Editing a minibinder against a SUKH-3 immunity protein

How can a small helical protein cover an oily patch while also satisfying the charges around it? That is the problem posed by this site on a Streptomyces SUKH-3 immunity protein, where tryptophan and leucine lie near acidic and basic side chains. All structures and outcomes here are computed predictions about the interface, and none is measured.

Target sequence: MNLAEQCATIDQLWASPFPDDHGRSAAGWGGPGYAVAELTRRHGPREEAEDRAEADRAALSALLTQGWGPPYRFSLWSVHTRALEQGAVVPEPWGWLSACAQELHSWCVGERWVALAVAHQGDDQPYQLLAVVTDVAPP

Starting binder, 79 residues: MADFIFNARDPETRRRLHRVHRFAHRELRRIRRLAREEGLTLEEVRRLIREARAAALYELRNVGDEEARRRFIRYLFNR

The two are predicted to dock like this:
């Protein structure tokens, strides 16, 4: 998927209603208050795949910066620690994201947040660049 | 301007910040896996998280670029 297609995917995701229930859909997956799409997928040796996925995010983030301004970059470390500790509920999509990604590039676009994540969902899985659109404030 | 959060006056410090960032997140993934597979108590999970945070801070104690160190700690731990 090239940069123009990635932008079109984000626009479609942003304009779409969120699913009523958590789960997968034909276009990606989501739940109440959020939707997710895969933009790129990188196979091969772990560090090389991670570096390529981060380069994909950097390129798209630079393009989105032209229209939306610079992203707010934040670490998911504290969100992940809260998700691991009982007694505190981390709202989705933030709980799920903190388990598979380290950092987000995010923008507030109208009444919704758009975030780019480099995700690794399992040791035997590829690295992905994900787009997340949500109306749930970061915790 | 690709990584101003990891920016530092010298290349060795920049490399260390990247290594600590990846280390800290690997530790949380390890803790998550252990908690699921071994059935850790909440107190055991909290202890392992404290140890991971302490290990990350220890790796940063000798960073001479104090501004870069403080900026990175604020970023990583989100205050």
């Amino acid at each position: 998927m090239n940069l123009a297609e990635q932008c079109a995917t984000i626009d479609q995701l942003w304009a779409s209603p969120f699913p009523d229930d958590h789960g997968r859909s034909a276009a990606g997956w989501g739940g109440p208050g959020y939707a997710v799409a895969e933009l790129t997928r990188r196979h091969g040796p772990r560090e090389e795949a991670e570096d390529r996925a981060e380069a994909d995010r950097a390129a798209l983030s630079a393009l989105l910066t032209q229209g939306w301004g610079p992203p707010y970059r934040f670490s998911l470390w504290s969100v992940h620690t809260r998700a691991l500790e009982q007694g505190a509920v981390v709202p989705e999509p933030w709980g799920w994201l903190s388990a598979c990604a380290q950092e987000l590039h995010s923008w507030c676009v109208g009444e919704r947040w758009v975030a780019l994540a480099v995700a690794h969902q399992g040791d035997d899985q590829p690295y992905q660049l994900l787009a997340v659109v949500t109306d749930v404030a970061p915790p | 301007m690709a990584d101003f959060i990891f920016n530092a006056r010298d290349p060795e410090t920049r490399r260390r910040l990247h290594r600590v960032h990846r280390f800290a997140h690997r530790e949380l993934r390890r803790i998550r896996r252990l908690a699921r597979e071994e059935g850790l108590t909440l107190e055991e999970v909290r202890r392992l998280i404290r140890e991971a945070r302490a290990a990350a801070l220890y790796e940063l104690r000798n960073v001479g670029d104090e501004e870069a160190r403080r900026r990175f700690i604020r970023y990583l731990f989100n205050r």

The binder's second, third and fourth helices meet around the target's W77. Target H80, T81, L84 and E85 follow along the same helix, while another helix presents the acidic E50, D51 and E54. Each candidate is compared with the reference, the best design so far, which begins as the starting binder. Edits are always to the binder.

Candidate 1. I49P replaces a third-helix isoleucine that rests against the target's T81, L84 and E85. The variant is predicted to lose a great deal of affinity, and no reliable complex emerges. Proline lacks the backbone NH that a helix needs, so it probably distorts the helix as well as removing a nonpolar contact.

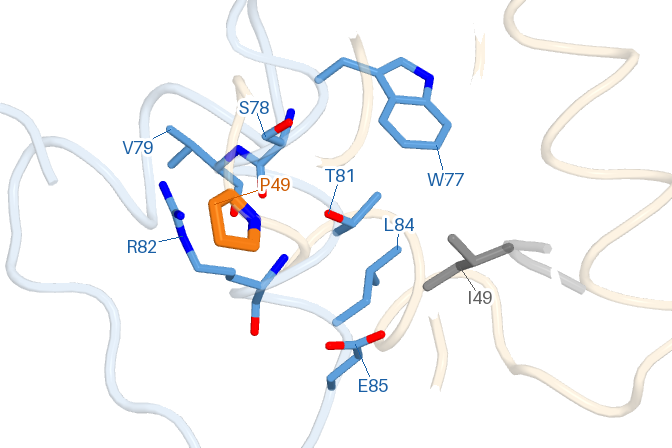
I49P, laid onto the reference's pose near target T81, L84 and E85, with the old side chain gray, the new one orange and target residues blue. Here and below, any dashes link polar atoms that lie close in one sampled model; the description keeps to bonds found in a majority of the models.

Candidate 2. R32L edits a second-helix arginine that lies against target L84 and A99. With this edit, affinity will probably decrease. The binder's placement becomes uncertain. Leucine might seem suited to such nonpolar partners, but arginine may be better at reaching across them while keeping its charged tip in water.

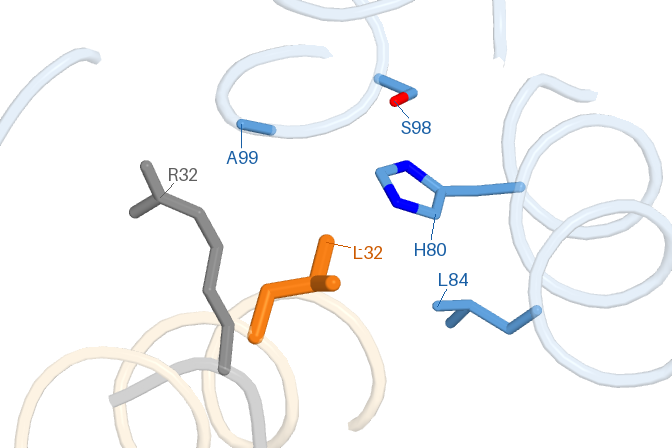
R32L beside target H80, L84 and A99.

Candidate 3. Here H25L is examined, at a second-helix histidine touching target W77 and Q102. Predicted binding is diminished, with no dependable pose to inspect. A branched leucine may fit less well than a flat ring against the tryptophan and the glutamine's planar amide.

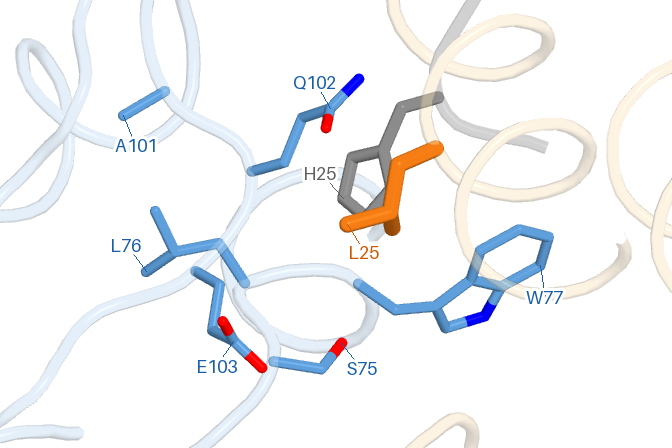
H25L among target L76, W77 and Q102.

Candidate 4. L28F and L76M are worth a look together. The binder's L28, in the second helix, nestles against target W77, H80 and T81, and its L76, in the fourth, also meets W77. The pair severely impairs modelled binding and leaves the pose unresolved. Both replacements are nonpolar, which suggests a problem of shape, though this candidate cannot say which is responsible.

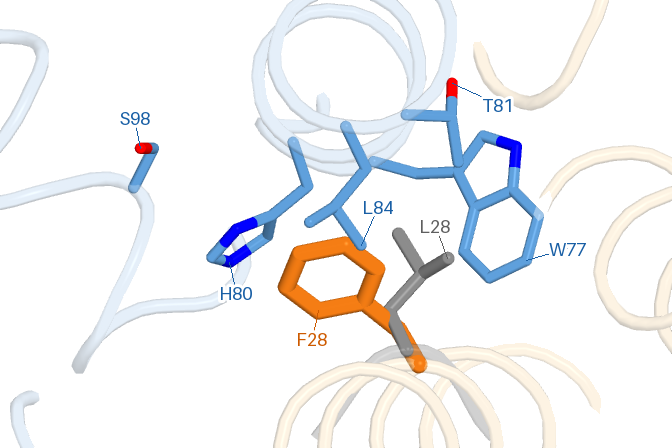
L28F near target W77, H80 and T81.

Candidate 5. L28F now comes with N78T. Besides the leucine against target W77, H80 and T81, this changes an asparagine in the binder's tail that only grazes target S78. The edits make predicted binding weaker, again without a trustworthy pose. The bulky phenylalanine is a suspect common to both pairs, but it has not been separated from its companions.

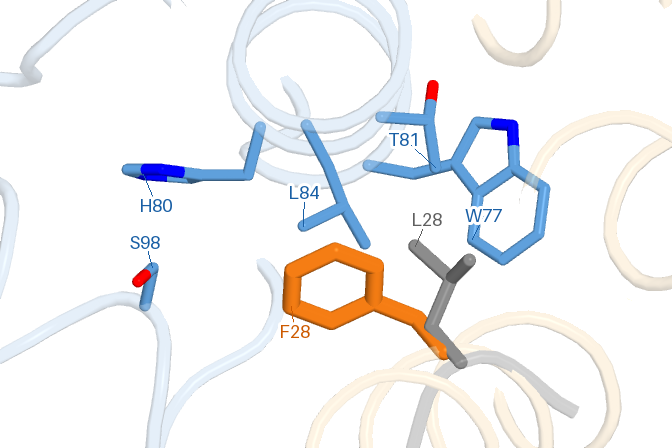
L28F with target W77, H80, T81 and L84.

Candidate 6. R22N is combined with F77L. The binder's R22, in the second helix, forms salt bridges with target D51 and E54. Its F77, in the fourth, leans on target W77 and hydrogen bonds through its backbone to S78. If these edits go ahead, the reference is expected to remain the better binder.

The new N22 hydrogen bonds to target E50, while L77 makes no lasting contact. Elsewhere, binder M1, F6 and H21 gain contacts, but binder D3 loses its salt bridge to target R73, A24 its backbone bond to W77, and L42 its contact with E85. Giving up both charge pairing and an aromatic contact plausibly outweighs the gains.

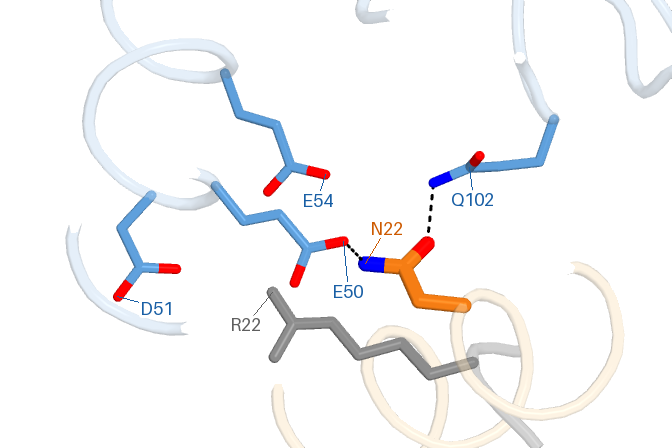
R22N facing target E50, D51 and E54.

Candidate 7. L42Y and F77N alter the third-helix leucine touching target E85 and the phenylalanine beside target W77 and S78. This variant is predicted to lose affinity and has no well-defined pose. A small polar asparagine is probably a poor cover for tryptophan, although the tyrosine could also contribute.

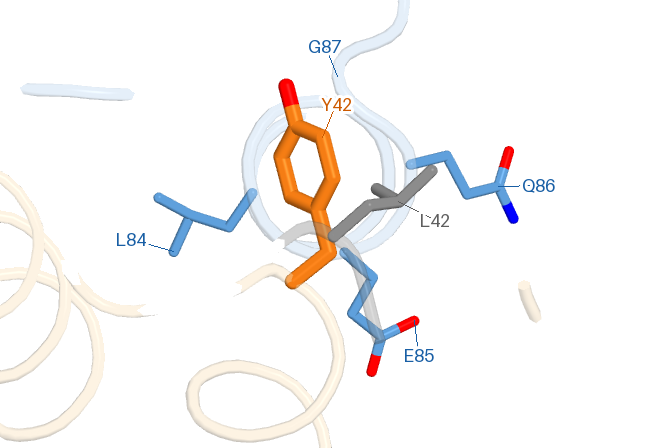
L42Y near target L84, E85 and Q86.

Candidate 8. L76Y puts a large aromatic side chain in place of the fourth-helix leucine that contacts target W77. Affinity will probably fall as a result. The modelled placement is too doubtful to reveal why, but the ring may need more room than this position offers.

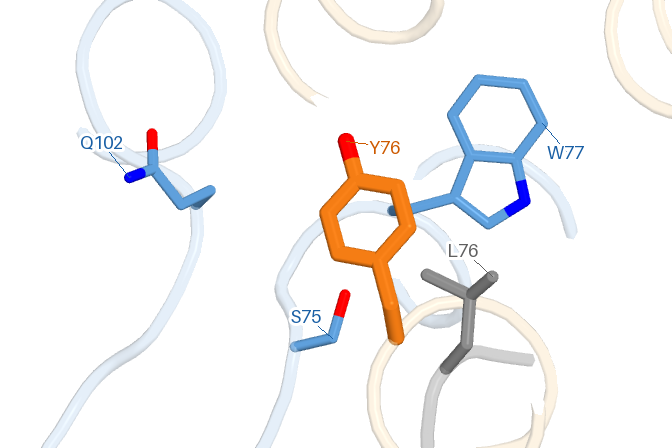
L76Y beside target S75, W77 and Q102.

Candidate 9. Here L76H is examined, bringing a smaller, polar ring to the same leucine's place against target W77. Computed binding is diminished. The histidine hydrogen bonds to target S75 and, through its backbone, to S78, but no longer lies against W77. Binder A24 also loses its backbone bond to W77, and L42 its contact with E85. New hydrogen bonds need not pay for a disturbed fit, perhaps because those groups could already bond to water.

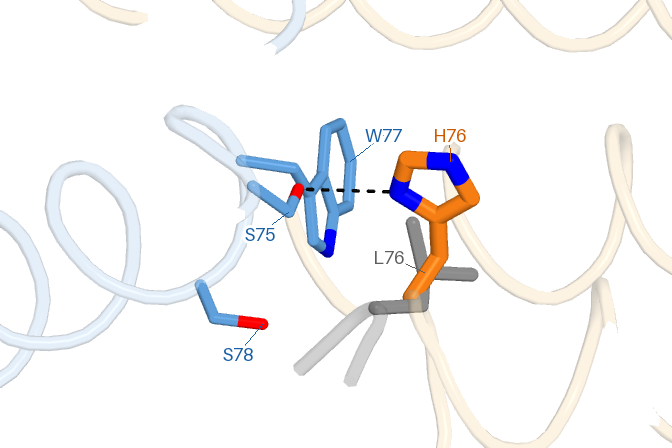
L76H with target S75, W77 and S78.

Candidate 10. H25F is worth a look at the histidine between target W77 and Q102. It greatly improves predicted binding and becomes the reference. Phenylalanine keeps both contacts and also reaches the target's L76. Binder H18 gains a hydrogen bond to target E54, while A24 loses its backbone bond to W77. Since leucine fared worse here, greasiness alone is an unlikely explanation. The site seems to favor a flat face that is also nonpolar.

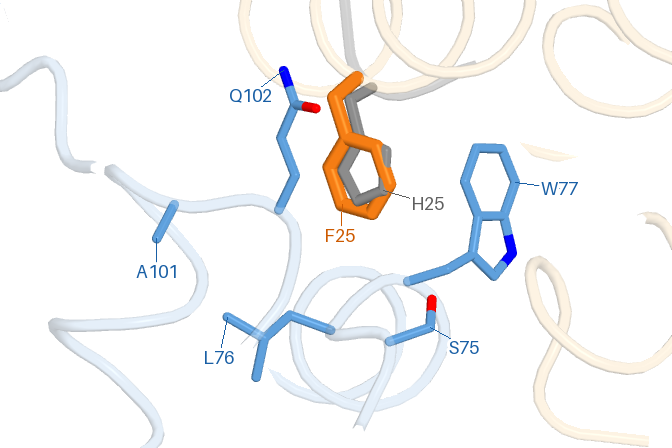
H25F among target L76, W77 and Q102.

Candidate 11. With F25 carried forward, I49R introduces a charge at the isoleucine against target T81, L84 and E85. The edit makes modelled binding weaker. Arginine forms a salt bridge with E85 and still touches T81, but lets go of L84, and binder R26 ends up near the like-charged target R46. An exposed salt bridge is apparently a poor trade for snug nonpolar contact.

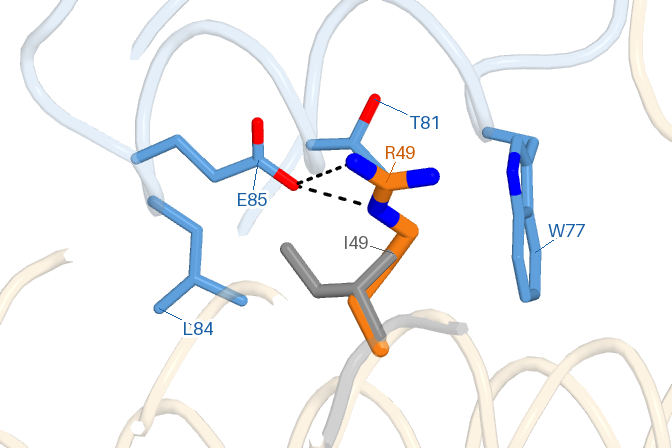
I49R near target T81, L84 and E85.

Candidate 12. L28F is tried alone, replacing the leucine against target W77, H80 and T81. If it goes ahead, the reference is predicted to be by far the better binder. No credible pose is found. This isolates phenylalanine as harmful in the present background and fits both earlier pairings. The space probably suits leucine and is crowded by a rigid ring.

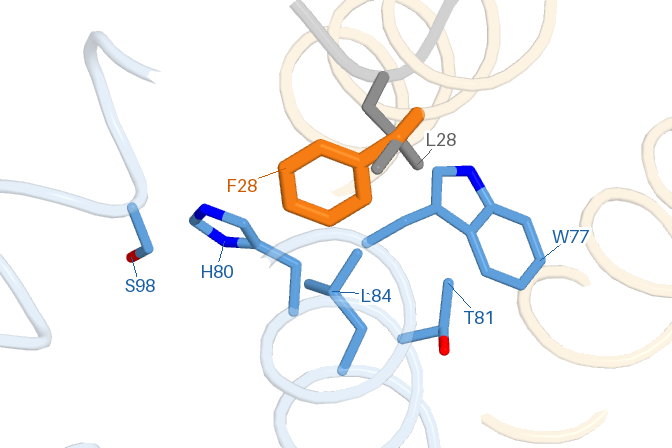
L28F against target W77, H80 and T81.

Candidate 13. R22N accompanies F25L. In the reference, binder R22 pairs with target E50, D51 and E54, while F25 covers target L76, W77 and Q102. The variant is expected to lose much of its affinity, and its pose cannot be settled. It removes both a charge facing the acidic patch and the aromatic ring, so the loss cannot be divided between them.

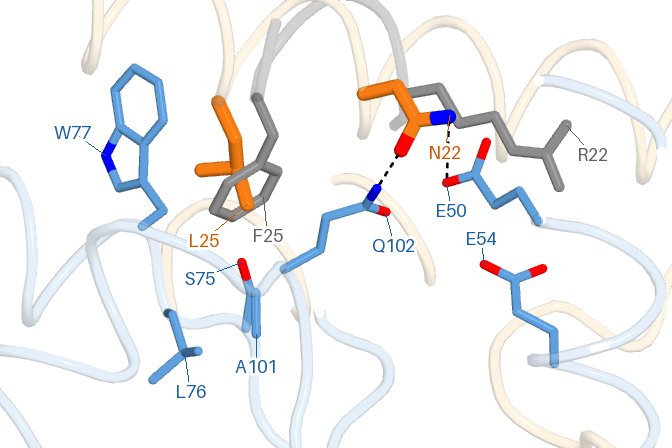
F25L and R22N with target E50, E54, L76, W77 and Q102.

Candidate 14. F25L is paired with R29Y, one helical turn along. Binder F25 sits against target L76, W77 and Q102, whereas R29 merely brushes H80, A99 and Q102. With these edits, affinity will probably drop sharply. The docking is again unreliable. Every candidate with leucine at 25 has fared worse, and a ring placed nearby evidently does not compensate, though the tyrosine's own effect is unknown.

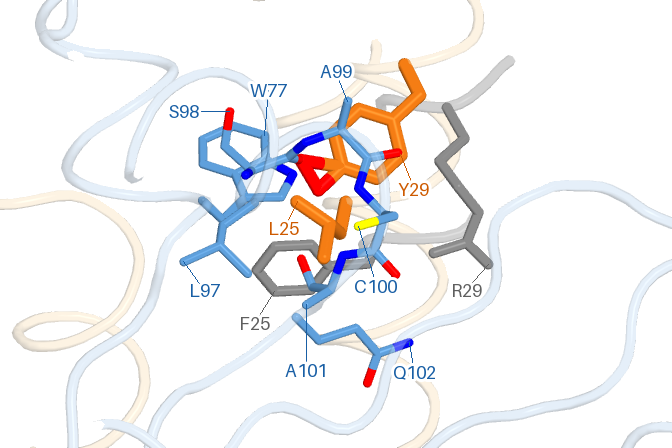
F25L and R29Y near target W77, A99 and Q102.

Candidate 15. Here M1S and H21R are examined. The binder's terminal methionine has no persistent contact, and H21, in the second helix, only skims target Q102 and E103. Predicted binding is enhanced, and the candidate becomes the reference.

S1 just grazes target P71. R21 forms salt bridges with target E54 and E103, lies against Q102 and E103, and hydrogen bonds to Q102. There are costs: it approaches the positive target R57 and R73, binder R22 gives up E54, and binder L76 loses contact with W77. Arginine's reach between the acids is the likelier source of the gain, but neither edit is tested alone.

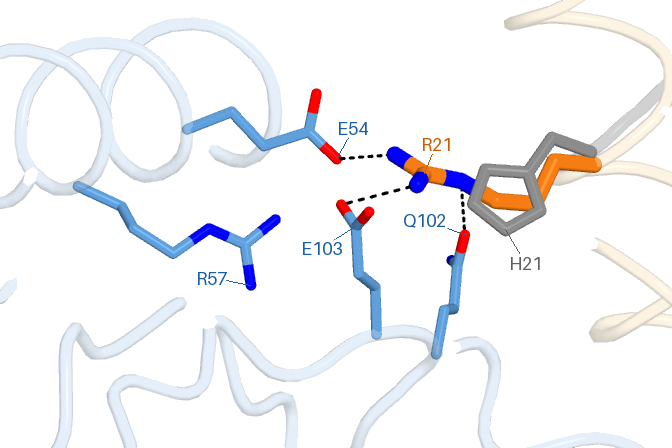
H21R among target E54, R57, Q102 and E103.

Candidate 16. A2V is worth a look in the design now carrying S1, R21 and F25, where this N-terminal alanine touches target R73. It leaves modelled binding about the same, so the reference stays. Valine holds no regular contact, and binder F6 also slips off R73. These peripheral contacts seem to contribute little.

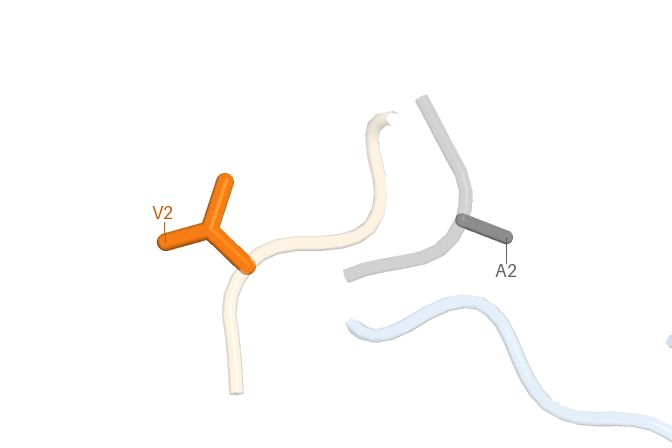
A2V, with the old binder laid onto the new pose and no target residue close enough to draw.

Candidate 17. L42R and R53E both edit the third helix, where L42 touches target E85 and R53 lies against target W77. Together they make predicted binding stronger, and both enter the reference. R42 hydrogen bonds to the backbone of E85, while E53 keeps only slight contact with W77. Binder N78 now settles against target S78 and bonds to the backbones of S75 and S78, as binder F77 loses its backbone bond to S78. The added polar contacts may explain the gain, but neither edit can claim it alone.

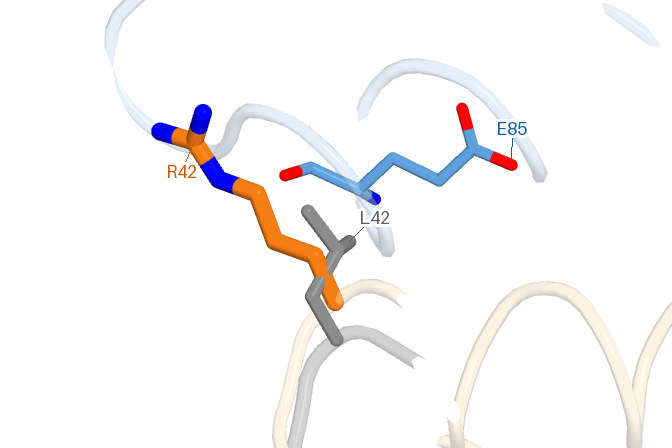
L42R beside target E85.

Candidate 18. A56G removes the methyl group of a third-helix alanine that has no sustained contact with the target. If it goes ahead, the reference is expected to bind far better than the variant, which finds no convincing pose. Interface contacts do not explain this. Glycine may loosen the helix or leave a gap in the binder's own core.

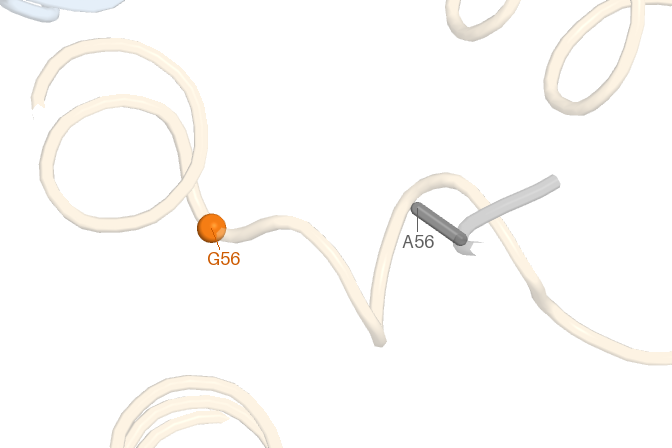
A56G, laid onto the reference's pose, with no target residue close enough to draw.

The best design overall is candidate 17, carrying M1S, H21R, H25F, L42R and R53E. It is predicted to bind far better than the starting binder, and its interface is modelled with confidence.

Final sequence: SADFIFNARDPETRRRLHRVRRFAFRELRRIRRLAREEGLTREEVRRLIREAEAAALYELRNVGDEEARRRFIRYLFNR

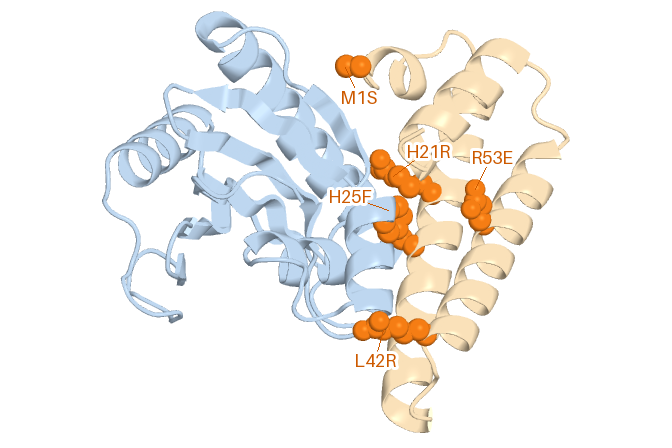
The final complex, with the target pale blue, the binder pale orange and side chains that differ from the start as orange spheres.

What does this target want from a binder? The predictions favor a closely fitted nonpolar center around its W77 and L84. Binder position 25 does best with phenylalanine, the clearest single gain, while 28 prefers leucine to phenylalanine and 49 prefers isoleucine to arginine. Keeping the binder's L76, F77 and long R32 is also favored, although F77 is only ever changed alongside other edits.

Around that center, the predictions favor arginines at binder positions 21 and 22, facing the target's E50, D51, E54 and E103. Arginine at 42, bonding to the backbone of target E85, is favored in combination with glutamate at 53. The support for all these charges comes from paired edits. They are best added without surrendering the nonpolar fit, and the changes to avoid are leucine at 25 or 32, rings at 28 or 76, and proline or glycine within the third helix, even at a position that does not touch the target.